# Recognising a SET domain with a minibinder

The binding site on this bacterial SET domain-containing protein mixes aromatic and aliphatic side chains with charged groups and exposed strand backbone. A partner has to cover the nonpolar surface while compensating the polar groups it shields from water. All structures and binding effects described here are computed, and however reasonable they look, none has been measured.

Target sequence: MTLYNSKNRNGLMVKRSSAGLGLFANKKIIQGTFITEYTGDLITTEEADKRGGKYLFRIDPKWVVDGKNRTNLARYINHCCRPNCEVIINRKMILIYALKDIMKGEEINYDYGKEYFLTYIKPHGCLCPYCKANGFLK

Starting binder: MTLYERIVERFLRRNRRLMERYGVDPKDFLKYFFKRMKYYIGATPEVMESFLDEYIEELLARQ

In silico complex, binder last:
């Protein structure tokens, strides 16, 4: 699988964004619609700490999903400080839902969380649509 | 309102009664939670609730 895939997958497309690759709506998505699941290895916190990586999604005190595999389409969803998607955890599944209407061509995003932002995003300046539109760099 | 404040506000609103029932200081719990999030993704209200349950269990076990 290439680093970016122009093929349409259920109304979603991976393509270039200002922060690298991103996931984009290829059709209008209505508020409340299920978008995709963040998939990967279900591992313990101890194993996750040993592995490291930037695709570690914590689901509770014991369990983490490591979404580093490119089959995890949700790994391409970039962070936004004012996102258009939200994440719901249900039965150890990480489910991405539209928080508002998302227009065709719009980038899909959710809030990665404070500690991830401070570690991986803020040092380089946040390039999410909200920060760019409001001039909030760094 | 900051990103952090928005998520925390939703969590606190959803869990106020539980925290009052068990005498959980919101500031103490939030320090506990964010220390354990390190640089992981997943600071959602549901994940916070899972950590709150564990935090309460730890408090009760110290009695």
């Amino acid at each position: 699988m290439t680093l970016y895939n122009s093929k349409n997958r259920n109304g979603l497309m991976v393509k270039r964004s200002s922060a690298g690759l991103g996931l984009f709506a290829n059709k209008k998505i209505i508020q409340g619609t299920f978008i995709t699941e963040y998939t990967g290895d279900l591992i313990t916190t101890e194993e996750a700490d040993k592995r490291g990586g930037k695709y570690l999604f914590r689901i509770d005190p014991k369990w983490v999903v490591d979404g580093k595999n490119r089959t995890n389409l949700a790994r391409y969803i970039n962070h936004c400080c004012r996102p258009n998607c939200e994440v719901i955890i249900n039965r150890k599944m990480i489910l991405i839902y539209a928080l508002k209407d998302i227009m065709k061509g719009e980038e899909i995003n959710y809030d990665y969380g404070k500690e991830y932002f401070l570690t991986y995003i803020k040092p380089h300046g946040c390039l999410c649509p909200y920060c760019k539109a409001n001039g909030f760099l760094k | 309102m900051t990103l952090y404040e928005r998520i925390v506000e939703r969590f606190l609103r959803r869990n106020r009664r539980l925290m009052e029932r068990y005498g959980v200081d919101p500031k103490d719990f939030l320090k506990y939670f964010f220390k354990r999030m390190k640089y992981y993704i997943g600071a959602t209200p549901e994940v916070m609730e899972s950590f709150l349950d564990e935090y309460i269990e730890e408090l009760l076990a110290r009695q």

The 63-residue binder has three helices. The loop between the second and third lies along a target strand, where binder I41 forms backbone hydrogen bonds with target L56 and R58 and rests among aromatic rings. Each design is built from, and compared with, the best design so far.

## The central loop and the third helix

The loop change Y40V is predicted to be damaging. The binder's tyrosine lies against target A48, L56, R58 and V64 and hydrogen-bonds to D49. Valine is short and has no hydroxyl, so it probably cannot fill either role, though the variant cannot be placed reliably.

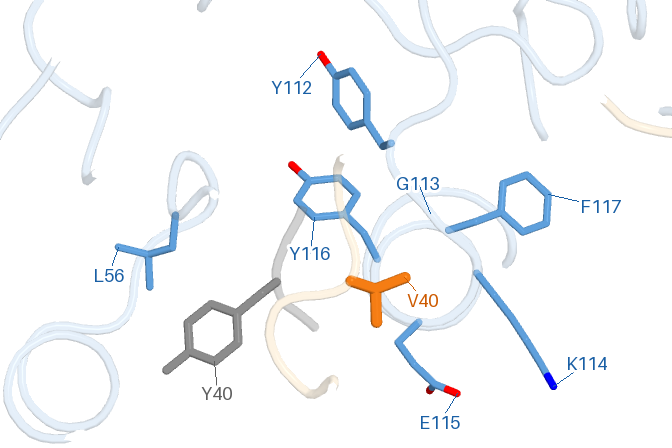
Y40V is overlaid on the earlier pose near target L56, Y112 and Y116, with the old side chain gray, the new one orange and target residues blue. Each close-up shows one of several predicted models, with close polar atoms joined by dashes; only those that persist from model to model count as bonds in the text.

With E54Y, in the third helix, the design is expected to be a weaker binder. The glutamate touches target P61. An aromatic ring can often stack on proline, but no dependable arrangement emerges here, and the cause is unclear.

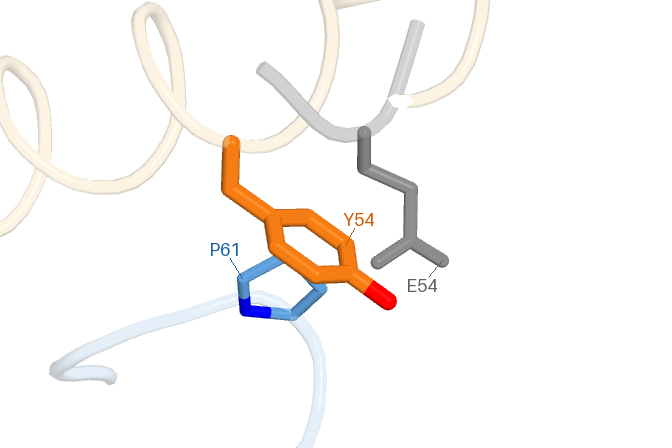
E54Y is overlaid on the earlier pose beside target P61.

Y40K+S50Y is also predicted to be damaging. It removes the ring at loop position 40 and enlarges a third-helix serine that sits against target D60. The complex is too uncertain to divide the blame.

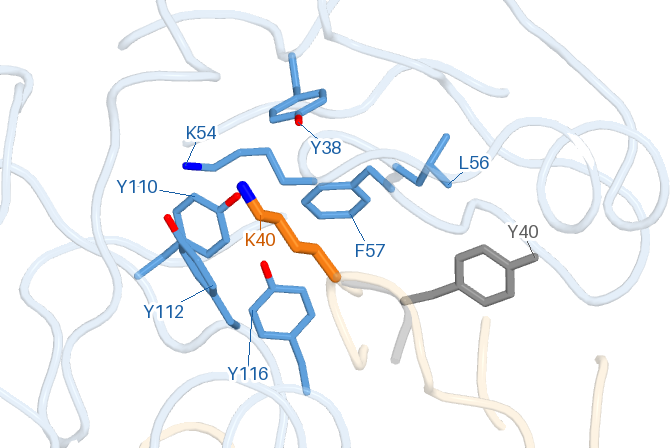
Y40K is shown with target K54, L56, F57 and Y112.

Y40I is expected to give a weaker binder. Isoleucine is hydrophobic but lacks tyrosine's flat ring and its means of bonding to target D49. Although the new contacts are uncertain, nonpolar character alone seems insufficient.

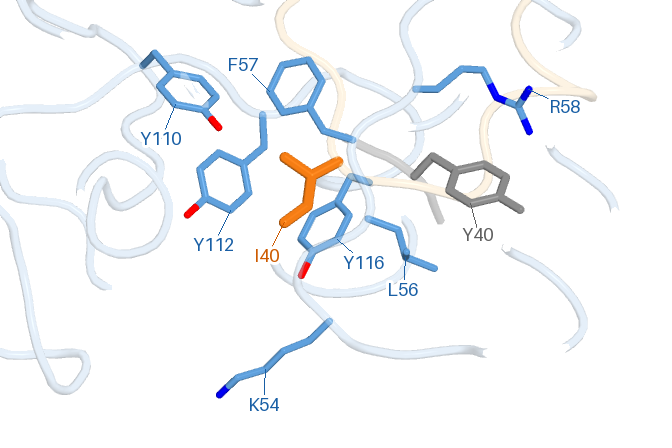
Y40I appears with target L56, F57, R58 and Y116.

One position earlier in the loop, Y39G is predicted to be highly advantageous. The tyrosine leans on target T119 and Y120, whereas glycine hydrogen-bonds to T119 through its backbone. Losing the side chain may let the loop settle closer. The binder's N-terminus also engages: M1 and Y4 gain backbone hydrogen bonds to target R82 and D111, respectively, and binder T2 meets target C81. This becomes the best design so far, and G39 is carried forward.

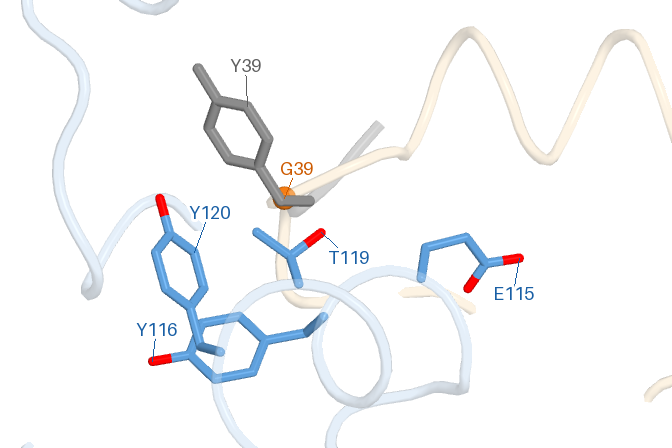
Y39G is shown among target E115, Y116, T119 and Y120.

In the third helix, F51R is expected to make a far weaker binder. Phenylalanine covers target R58, D60 and P61, presumably using the nonpolar parts of these residues. Arginine could pair with target D60 but might equally repel R58, and it yields no trustworthy binding geometry.

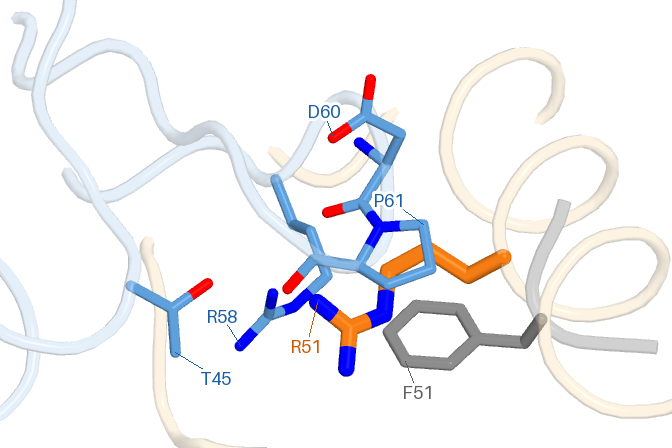
F51R is overlaid on the earlier pose near target R58, D60 and P61.

The combination G42Y+F51Y is predicted to be severely damaging. In the loop, Y42 replaces a glycine that only grazes the target, and it bonds to the target's Y112 backbone and to E115 while touching G113. Binder Y51 keeps the phenylalanine's contacts and adds a hydrogen bond to target R58. However, binder T2 loses target C81, and binder Y4 loses target D111 and G113. The local gains may come at the N-terminus's expense, but neither change is tested alone.

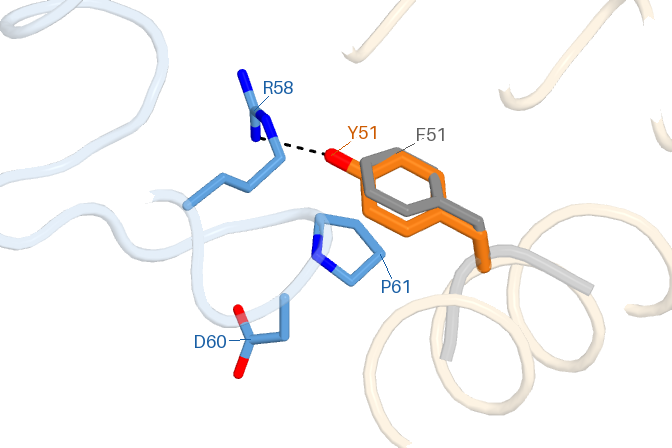
F51Y is shown against target R58, D60 and P61.

G39R is expected to produce a weaker binder. The glycine's backbone bond to target T119 gives way to glancing contacts with target residues including L56, Y116 and Y120. As with tyrosine, a large side chain here appears to hinder the backbone's approach.

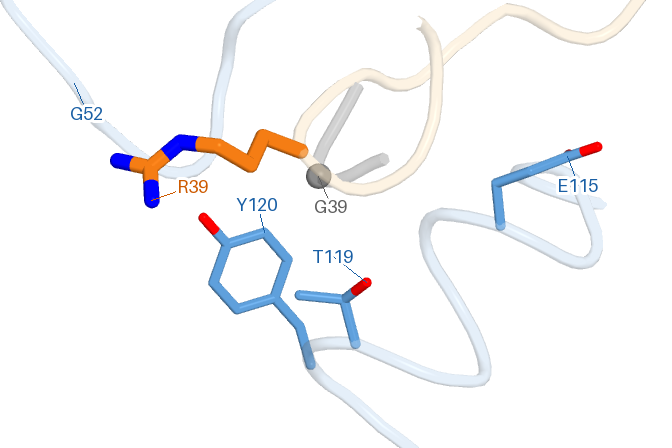
G39R appears near target G52, E115, T119 and Y120.

The neighbouring change Y40R is predicted to be very damaging. Arginine still touches target A48 and L56 and forms a salt bridge with D49, as does binder K38. Yet it gives up packing against target V64 and R58 and brings its positive charge close to the latter, while binder G39 loses its bond to target T119. The salt bridges apparently cannot repay these costs.

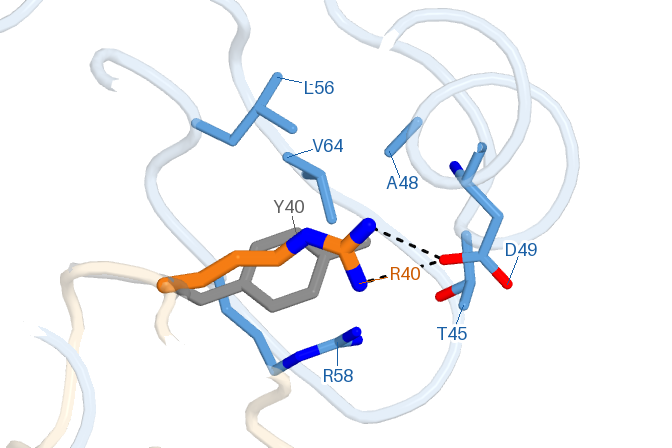
Y40R is shown with target A48, D49, L56, R58 and V64.

## The N-terminus and the flanks of the loop

At the binder's tip, M1W is predicted to be damaging. Methionine makes a backbone hydrogen bond to target R82, which tryptophan merely brushes. The larger ring seems to find no useful surface in return.

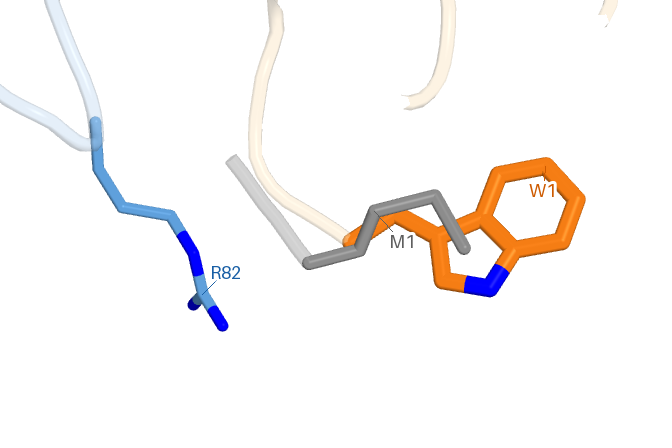
M1W is shown beside target R82.

The design with Y40K+A43Y is expected to be a much weaker binder. It removes the tyrosine that reaches target D49 and puts a bulky ring where the loop's alanine skims target Y112, G113 and E115. Its placement is unresolved. Losing Y40 could suffice to explain the result, so the effect of A43Y remains unknown.

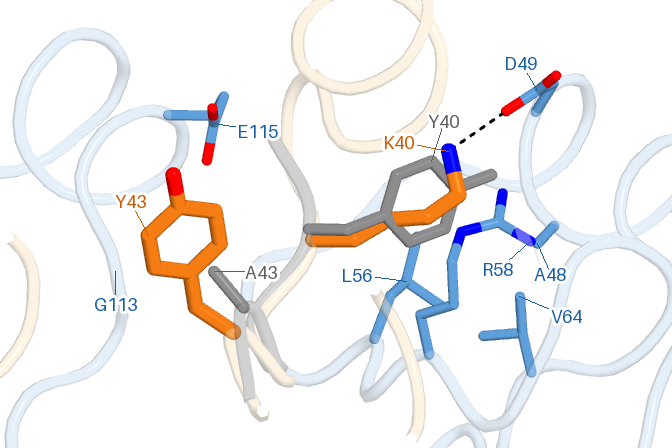
Y40K+A43Y appears with target D49, L56, R58, G113 and E115.

In the first helix, R6F is predicted to be damaging. It removes a positive charge near target R82, which might seem helpful, but phenylalanine finds no lasting partner. Binder M1 also loses its bond to that arginine, and binder F34 leaves target L118. These indirect losses may outweigh any relief of repulsion.

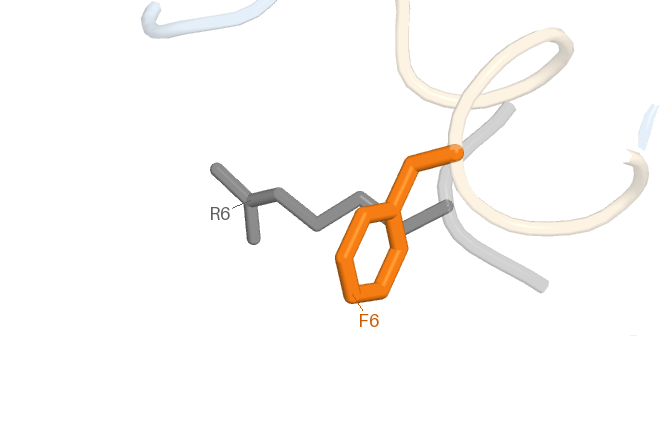
R6F is shown with the old binder overlaid on the new pose and no target residue close enough to draw.

F51E, in the third helix, is expected to give a far weaker binder. A carboxylate replaces the ring over target R58, D60 and P61, and no reliable complex results. Since both charges fare badly here, the patch probably favors a neutral surface that can pack against it.

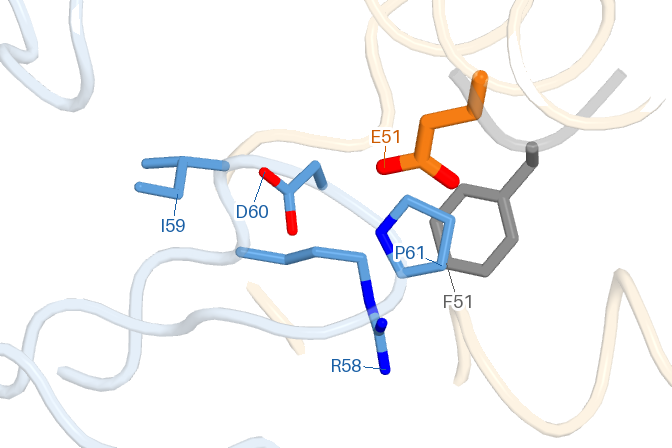
F51E appears with target R58, I59, D60 and P61.

Near the end of the second helix, M37D is predicted to be severely damaging. Methionine lies against target R58 and E115. Aspartate is shorter, costly to take out of water and liable to repel that glutamate, although without a settled pose these explanations are tentative.

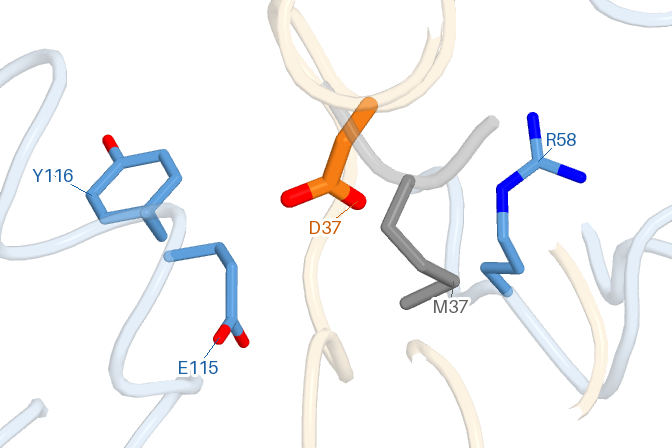
M37D is shown with target R58, E115 and Y116.

## Around target D111 and E115

L3N, at the start of the first helix, is predicted to be advantageous. Leucine touches target P83 and D111 and pairs its backbone with C81. Asparagine keeps the proline contact and hydrogen-bonds to D111, plausibly a better match for an acidic group. The binder's N-terminal contacts with target C81 and R82 fall away, while binder R10 gains a salt bridge to target E86 and binder G42 a backbone bond to target Y112. N3 joins G39 in the best design so far.

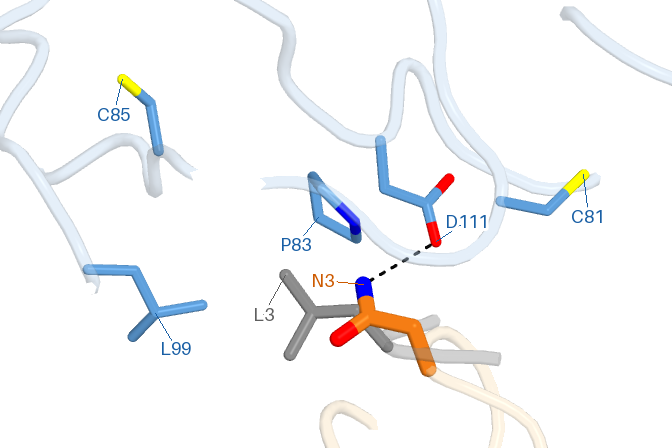
L3N is shown among target C81, P83 and D111.

With F33L, in the second helix, a weaker binder is expected. Phenylalanine reaches target E115, whereas the smaller leucine makes no persistent contact. Binder F34 also loses target K114, and the bridge from binder R10 to target E86 disappears. Gains in the loop and third helix apparently do not compensate.

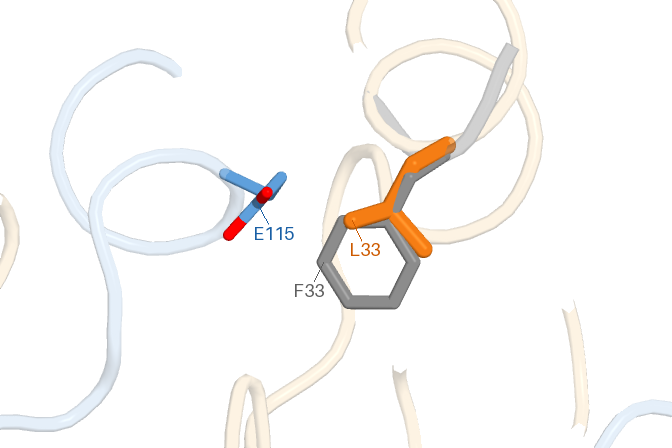
F33L appears beside target E115.

L18K+A43T is expected to make a stronger binder. Neither residue at first-helix position 18 holds a contact with the target. In the loop, threonine turns alanine's faint touch into a hydrogen bond with target E115. Binder V47 also gains target I89, although binder F33 and G42 lose their respective links to target E115 and Y112. The new hydroxyl is a plausible contributor, but its effect cannot be separated from that of K18. Both changes are kept.

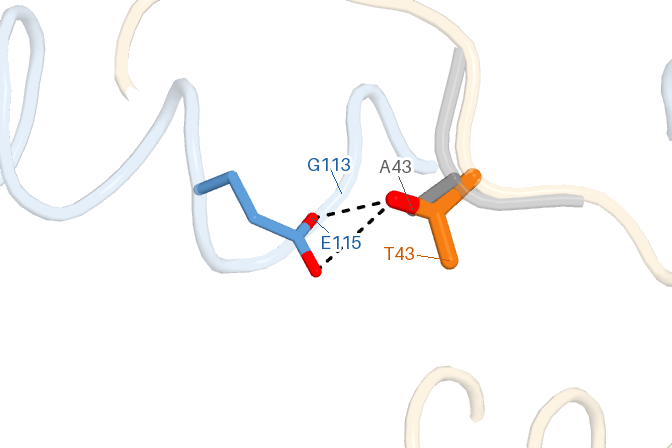
A43T is shown with target G113 and E115.

## The interface as a whole

The best design overall carries L3N+L18K+Y39G+A43T and is expected to be a far stronger binder than the start, with a confidently modelled interface.

Final binder: MTNYERIVERFLRRNRRKMERYGVDPKDFLKYFFKRMKGYIGTTPEVMESFLDEYIEELLARQ

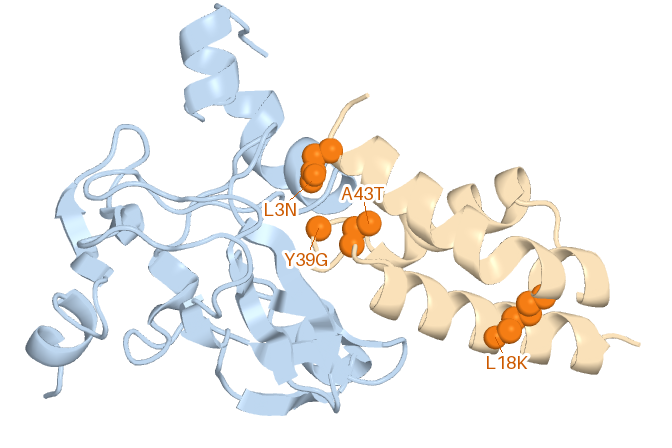
The final complex has the target in pale blue and the binder in pale orange, with side chains that differ from the start as orange spheres.

The predictions favor a binder whose central loop fits closely. Glycine at 39 lets the backbone bond to target E115 and T119, and tyrosine at 40 combines broad packing with a hydrogen bond to target D49. Binder I41, never varied, pairs with the target strand amid aromatic side chains. Around the loop, the preferred binder residues are methionine at 37 and phenylalanine at 51, both against target R58, along with M1, R6, F33 and E54 over the replacements tried.

Small, neutral hydrogen-bonding groups appear to suit the target's acidic residues: asparagine at binder position 3 for target D111 and, less certainly, threonine at 43 for target E115. The predictions disfavor bulk at binder position 39, aliphatic or basic replacements at 40, aspartate at 37 and either charge at 51, even where an oppositely charged target residue lies nearby.